The target is a PsbP C-terminal domain-containing protein from Micromonospora.

Target sequence: MAPTVEMEEHTARGIQVMVPKGWKKATGGSYTDYIDPEDSGRKVRIITEKWSSSSARWAETAENGLKTRSTSCVKPYNQVSSSTETELASKPAAEFEYTCGEGDVMRHGIWRGVAQDGKAYSFYLTATDAKFAESKPIFEEMVRTFQLTGNG

Starting minibinder sequence: NPFEGYTQQQIQEYLVWFRIFGNPSDDYDYDDPEDRRKFKAYRREIKRLERLAKEAYPDQDFESPDDDQ

Modelled complex:
Amino acid sequence: MAPTVEMEEHTARGIQVMVPKGWKKATGGSYTDYIDPEDSGRKVRIITEKWSSSSARWAETAENGLKTRSTSCVKPYNQVSSSTETELASKPAAEFEYTCGEGDVMRHGIWRGVAQDGKAYSFYLTATDAKFAESKPIFEEMVRTFQLTGNG
Amino acid sequence: NPFEGYTQQQIQEYLVWFRIFGNPSDDYDYDDPEDRRKFKAYRREIKRLERLAKEAYPDQDFESPDDDQ
């Protein structure tokens, strides 16, 4: 299914991937965010870090960080699904889907990442639960277009 | 030093987590002055923690791999 928003190229931190055009860009410690200007609760986050372990361990670490440190991911945390039999850039990758909170503040997100040559790369989409289904095609297009541009 | 007693790998993993999840304004709006203030504090804290890690292990590089290179 095609995304409901126009997409444009992002290249940074060893990643090339299509991202929503017209979303607000913000750069953090090791990530770049693209945030929906009409809904600040909807964003994609793209991450590169030093990592010497597996893609599965990267996903486990990222999930723990979401549950314990993310201020928009309030309790309760629920894992909707996870897999280590998926791909990113044609390489073995890990994915998990989750919800945080309840009612009006419930967030719903999906994350995929890959560890390669001493680095880990990932991105995730998060939205309010009500908007997640319409937003998931954005994540799917990011998966389809994701490329590693070098060793970081 | 908050890193006393930790291995190099434990420190690296903590810094990875902090660089990703340490911004208290998770839904950051850079046009909002309060969010800009919180983001500046977060970036200062990253630099502070990297410096303290360097004090504990002077021969190690704790900076982000694409730290504006």

Binding was never measured: every structure and outcome here is a computed prediction.

The first step is Val16His. The short version is that binding is likely much worse. Val16, in the binder's first helix, rests against the target's Glu49 and Trp58, whereas the histidine variant has no reliable placement on the target. A polar ring probably fits poorly where a branched hydrocarbon sat.

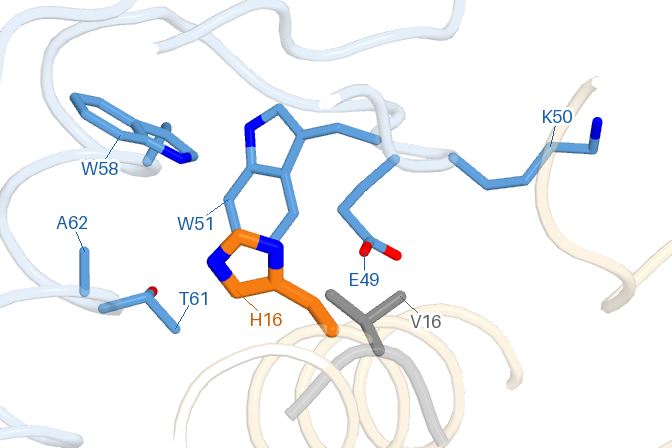
Val16His near the target's Glu49, Trp51 and Trp58, with the old side chain gray, the new one orange and target residues blue. In every panel, a dashed line is a polar contact in that particular model; the text counts only contacts that most of the models share.

Asp26Gln, on this target, is a probable impairment. From a binder loop, Asp26 forms salt bridges with the target's Lys43 and Arg45 and hydrogen bonds with Ser70, Thr71 and Ser72. Glutamine, longer and uncharged, only grazes this patch. The binder shifts, gaining contacts around the target's Trp51 but losing others, including the salt bridge from its own Asp27 to the target's Arg107.

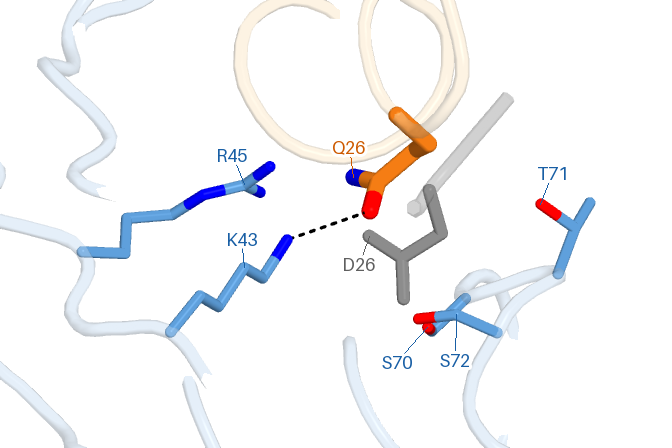
Asp26Gln beside the target's Lys43, Arg45 and Ser70 to Ser72.

With Trp17Phe installed, the design is expected to be an equivalent binder. In the first helix, tryptophan lies against the target's helical Thr61 and Arg69. Phenylalanine keeps both and adds Gly65, so the smaller aromatic ring seems sufficient. The starting sequence remains the best design so far.

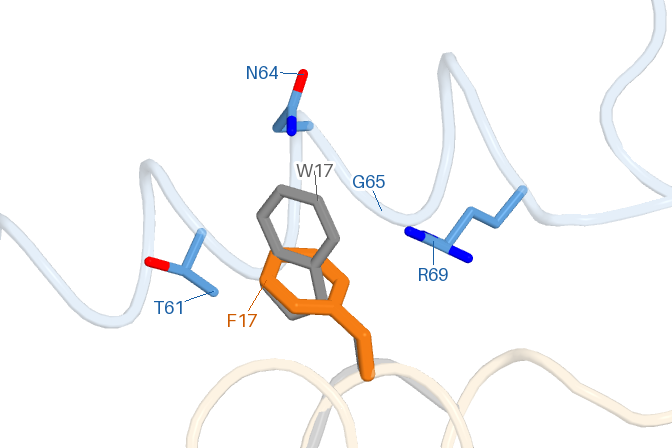
Trp17Phe with the target's Thr61, Gly65 and Arg69.

Next is Glu63Ser, and the computed verdict is neutral. Glu63, in the binder's tail, makes a backbone hydrogen bond to the target's Lys50, which serine only brushes. That bond appears to matter little, and the mutation is not kept.

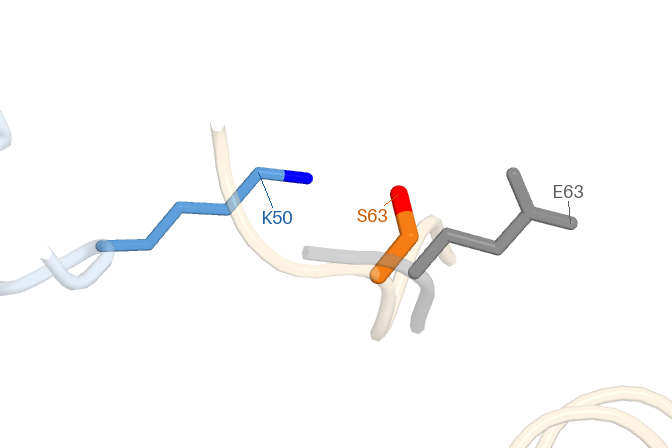
Glu63Ser beside the target's Lys50.

The binder bearing Arg19Ile, Asp27Val, Asp61Ala and Glu63Leu falls far short of the best design so far in the predictions. Nonpolar groups replace four charged ones, three of which formed salt bridges: binder Arg19 with target Glu49, Asp27 with Arg107, and Asp61 with Lys50. No convincing complex emerges. Lost charge pairing is a plausible cause, but no single mutation can be blamed.

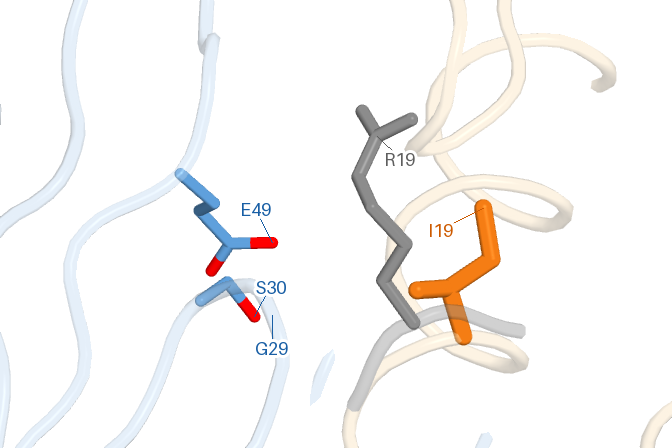
Arg19Ile near the target's Gly29, Ser30 and Glu49.

Consider Val16Arg, Arg19Lys, Phe39Met and Asp61Glu together. They are predicted to hurt binding severely, leaving its geometry uncertain. Binder positions 19 and 61 keep their charges, but position 16 trades a compact nonpolar group for a long charged one, and the second helix loses the ring that lay on the target's Thr27 and Gly28. The change at 16 is a suspect, given the histidine result, though it is not isolated.

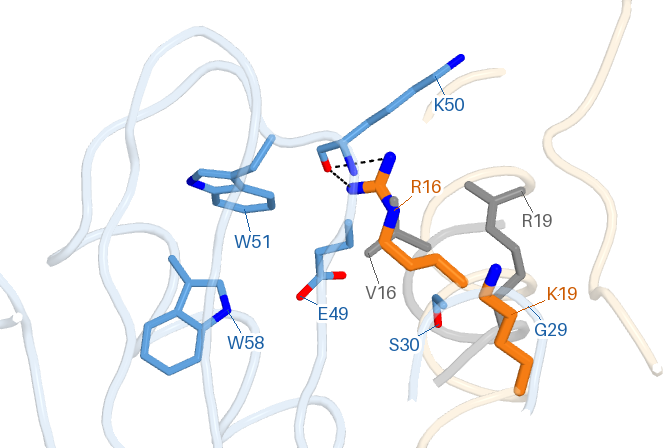
Val16Arg and Arg19Lys near the target's Ser30, Glu49 and Trp58.

For Arg19Lys alone, the short version is that binding likely stays the same. Arginine, in the binder's first helix, lies against the target's Gly29 and Ser30 and pairs with Glu49. Lysine preserves the salt bridge and makes a backbone hydrogen bond to Ser30. This mutation is therefore unlikely to explain the previous step by itself. Arginine is retained.

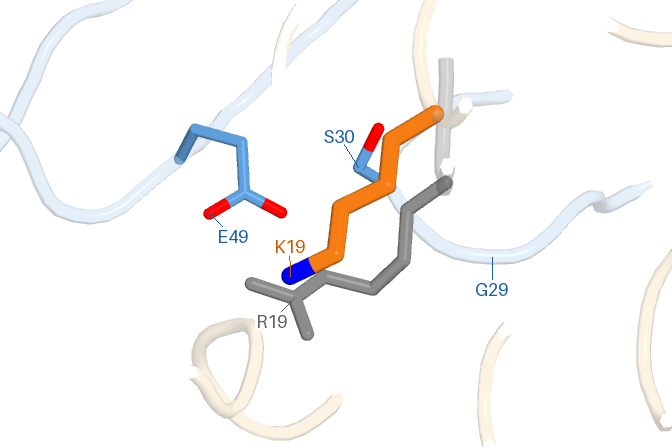
Arg19Lys with the target's Gly29, Ser30 and Glu49.

Arg19Met, on this target, is a probable impairment, and a large one. Methionine is long and flexible like lysine but cannot form a salt bridge with the target's Glu49, and the variant finds no dependable binding position. The comparison suggests that position 19 needs its positive charge.

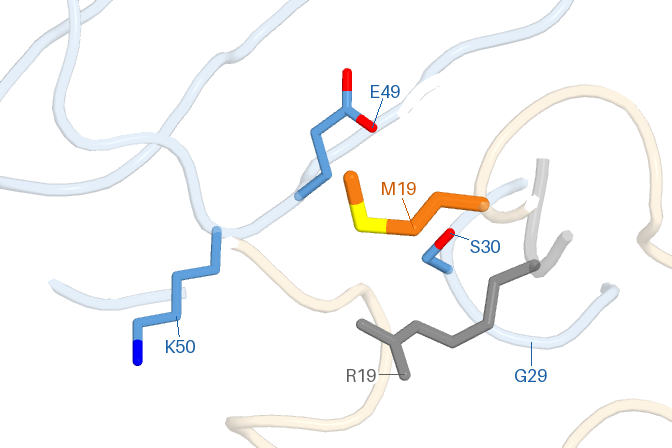
Arg19Met near the target's Ser30, Glu49 and Lys50.

With Phe21Ile, Gly22Ser, Pro24Lys and Phe39Ser installed, the design is expected to be a far inferior binder. The binder's Phe21 had covered the target's Gly65, Leu66 and Arg69, Pro24 had made a backbone hydrogen bond to Thr71, and Phe39 had lain on Thr27 and Gly28. Gly22 had no lasting contact. No trustworthy complex is predicted. Two rings disappear, and replacing glycine and proline may reshape the loop, but these effects cannot be separated.

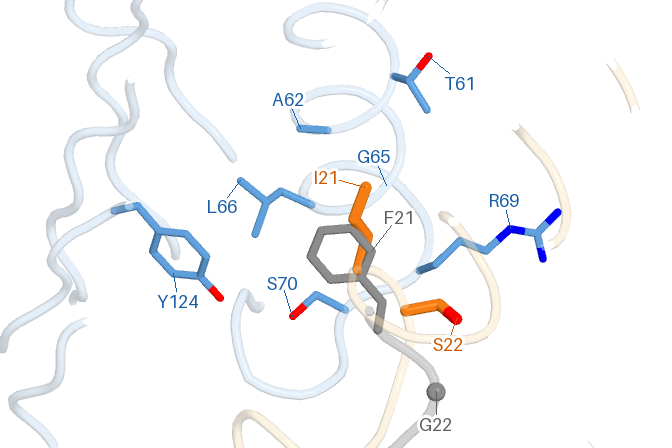
Phe21Ile and Gly22Ser near the target's Gly65, Leu66 and Arg69.

Next come Arg19Leu, Asp26Tyr, Tyr28Ala and Phe62Trp. The computed verdict is a heavy loss, with no clear binding arrangement. The binder's Tyr28 and Phe62 had only skimmed the target, but leucine removes the charge facing the target's Glu49, and tyrosine brings bulk to the polar patch at Lys43 and Arg45. Judging from Arg19Met, the former could be enough.

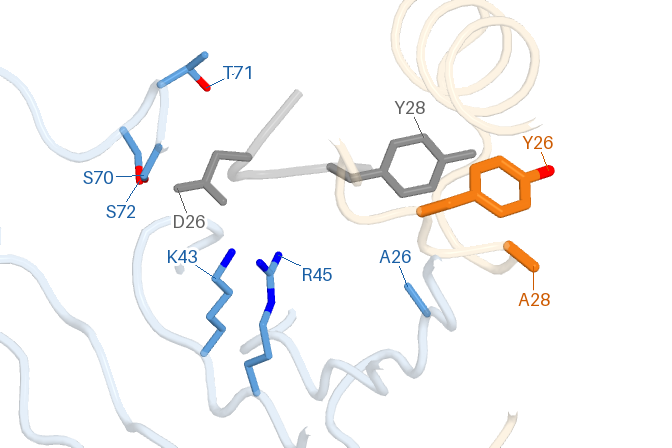
Asp26Tyr and Tyr28Ala near the target's Ala26, Lys43 and Arg45, with the variant laid onto the earlier design's pose.

The binder bearing Asp66Tyr outperforms the best design so far in the predictions. Asp66, in the tail, hardly reaches the target's Arg13. Tyrosine makes a backbone hydrogen bond to Arg13 and packs against it, along with Ser30, Thr48, Glu49 and Lys119. Its broad ring can lie on the hydrocarbon portions of these polar side chains, which probably anchors the tail. The mutation is carried forward.

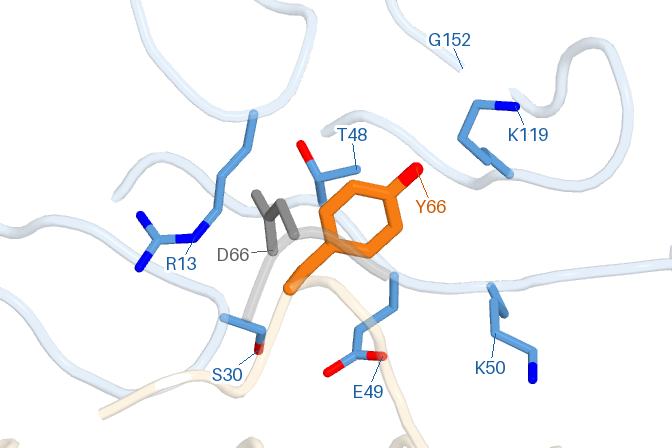
Asp66Tyr among the target's Arg13, Ser30, Thr48, Glu49 and Lys119.

Consider Val16Ile, Trp17Phe, Asp26Ser and Pro65Trp together. They are predicted to help binding, and all are kept. In the Tyr66 design, the binder's Val16 touches the target's Glu49 and Trp51, and the larger isoleucine also reaches Trp58. Phe17 covers the target's Trp58, Thr61, Ala62 and Gly65, giving up tryptophan's hydrogen bond to Thr61 and its contacts with Trp51, Arg69 and Trp111. Ser26 loses the aspartate's salt bridges and only grazes the target's Lys43, so a charge here is evidently dispensable.

In the tail, Trp65 leaves the target's Lys50 for Arg13, Thr48, Lys119, Asn151 and Gly152, while the binder's Tyr66 loses Thr48 and Lys119. Added nonpolar packing may explain the gain, but the credit belongs to the set.

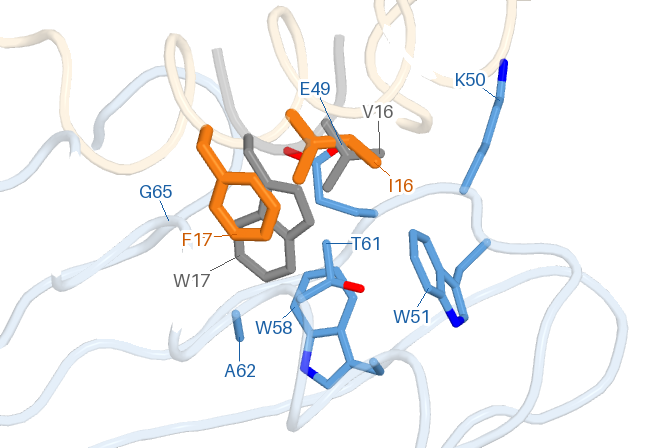
Val16Ile and Trp17Phe with the target's Trp51, Trp58, Thr61 and Ala62.

The short version for Tyr30Leu is that binding is likely much worse. Tyr30, in the binder's central loop, has no persistent target contact in the best design so far, yet the leucine variant cannot be placed with confidence. The contacts do not explain this result.

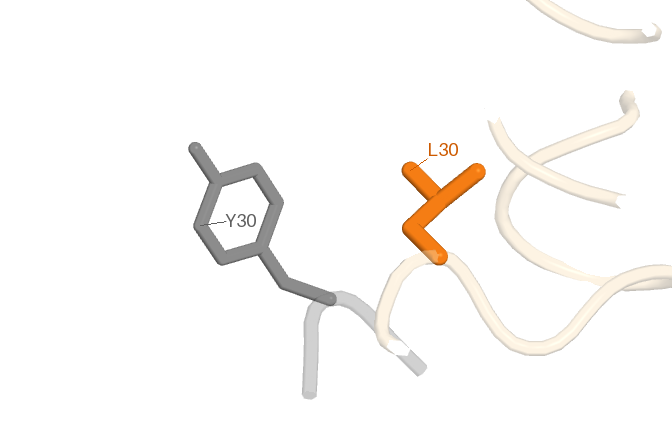
Tyr30Leu, with no target residue close enough to be drawn.

Glu13His, Phe21Arg, Ile46Thr and Asp67Thr, on this target, are a probable severe impairment, with no reliable complex. The binder's Glu13 had touched the target's Thr61, Asp67 had touched Arg13, and Ile46 had grazed Gly29. Phe21 had nestled among the target's Gly65, Leu66, Arg69, Ser70 and Trp111. A positive charge in that partly nonpolar site, beside another arginine, is a reasonable but unproven culprit.

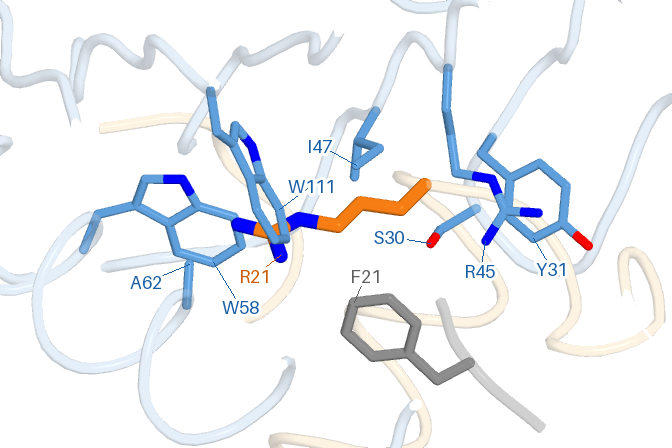
Phe21Arg near the target's Arg45, Ile47, Trp58 and Trp111, with the variant laid onto the earlier design's pose.

With Phe18Met installed, the design is expected to be a much inferior binder. Phe18, in the first helix, makes only glancing contact with the target's Arg69, but the methionine variant has no settled position on the target. So slight a contact hardly accounts for the loss; the ring may instead support the binder's own fold.

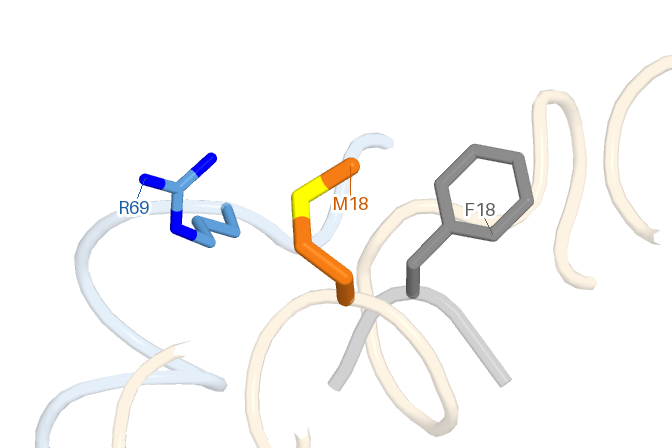
Phe18Met near the target's Arg69.

Next come Gln12Lys, Tyr30Leu, Ser64Ala and Trp65Pro. The computed verdict is a large gain, and this becomes the best design so far. Binder position 12 has no stable target contact before or after. Ala64 gives up serine's hydrogen bond to the backbone of the target's Gly29, and the restored Pro65 sits against Thr48, Glu49, Lys50 and Lys119. In the central loop, Leu30 reaches the target's Ala26, while the binder's Pro24 and Ser26 gain backbone hydrogen bonds to the target's Thr71, and Ser26 also to Lys43.

A better seated loop may underlie the gain, though no mutation is isolated. Tyr30Leu alone was strongly disfavored, so its effect evidently depends on the surrounding sequence.

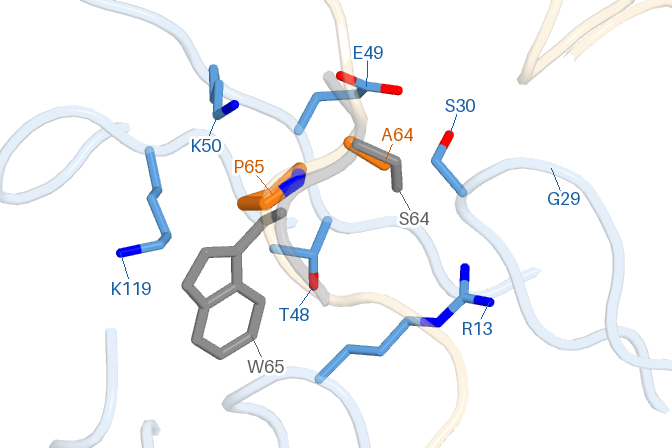
Trp65Pro and Ser64Ala near the target's Gly29, Thr48, Lys50 and Lys119.

The binder bearing Leu30Asn falls far below the best design so far in the predictions. Asparagine, similar in size but polar, loses leucine's contact with the target's Ala26. The backbone hydrogen bonds from the binder's Pro24 and Ser26 to the target's Thr71 also vanish. In this background, a nonpolar contact at position 30 may help hold the whole loop in place.

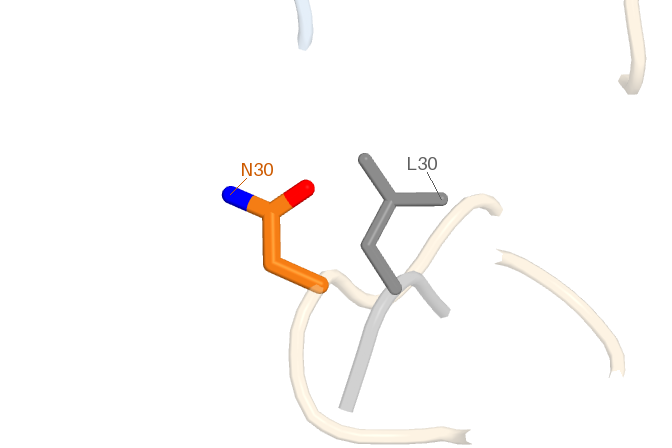
Leu30Asn, with the old binder laid onto the new pose and no target residue close enough to be drawn.

Consider Leu30Phe. It is predicted to hurt binding, although phenylalanine keeps the target's Ala26 and adds Lys24 and Ile35. The cost appears next door, where the binder's Tyr28 loses its packing and hydrogen bond with the target's Asp33, and Asp29 loses its salt bridge to Lys24. The larger ring probably displaces its neighbors, so leucine stays.

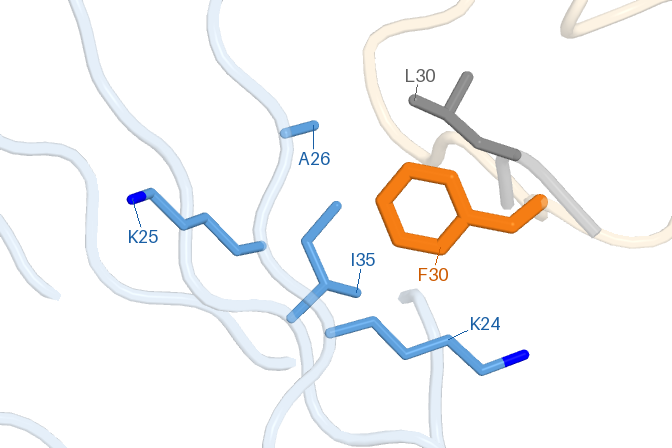
Leu30Phe with the target's Lys24, Ala26 and Ile35.

The overall best design carries Gln12Lys, Val16Ile, Trp17Phe, Asp26Ser, Tyr30Leu, Ser64Ala and Asp66Tyr. It is predicted to bind far better than the starting design, through a confidently modelled interface.

Final sequence: NPFEGYTQQQIKEYLIFFRIFGNPSSDYDLDDPEDRRKFKAYRREIKRLERLAKEAYPDQDFEAPYDDQ

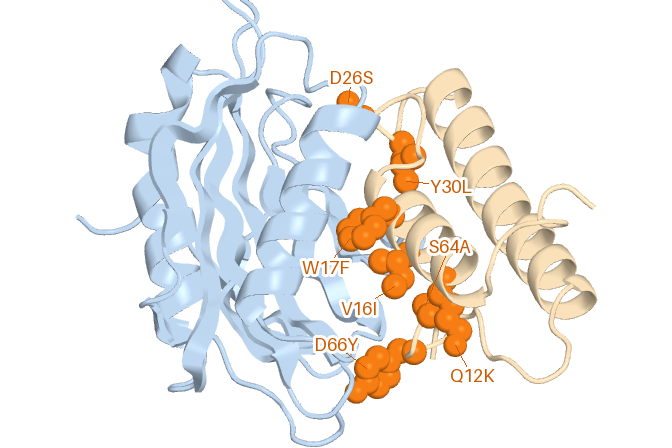
The final complex, with the target pale blue, the binder pale orange and side chains that differ from the start as orange spheres.

Against this target, the predictions favor a binder helix with branched nonpolar residues at 16 and 20 and aromatic rings at 17 and 21, covering the target's Ile47, Trp51, Trp58 and the helix from Thr61 to Arg69. Position 19 needs arginine or lysine facing the target's Glu49, and Phe18 is worth keeping despite its slight contact.

In the central loop, they favor a short polar residue at 26 near the target's Lys43, Thr71 and Ser72 and, in the final background, leucine at 30 against Ala26. The best design also retains binder aspartates facing the target's Lys24, Lys50 and Arg107, and Phe39 on Thr27 and Gly28, though none was tested alone. In the tail, tyrosine is favored at 66, against the target's Arg13, Thr48 and Lys119, with proline beside it at 65.

The predictions argue against polar or charged groups at 16, a neutral residue at 19, a longer side chain at 26, and replacing Leu30 with a polar or bulkier residue. Less certainly, they also argue against removing the ring at 21.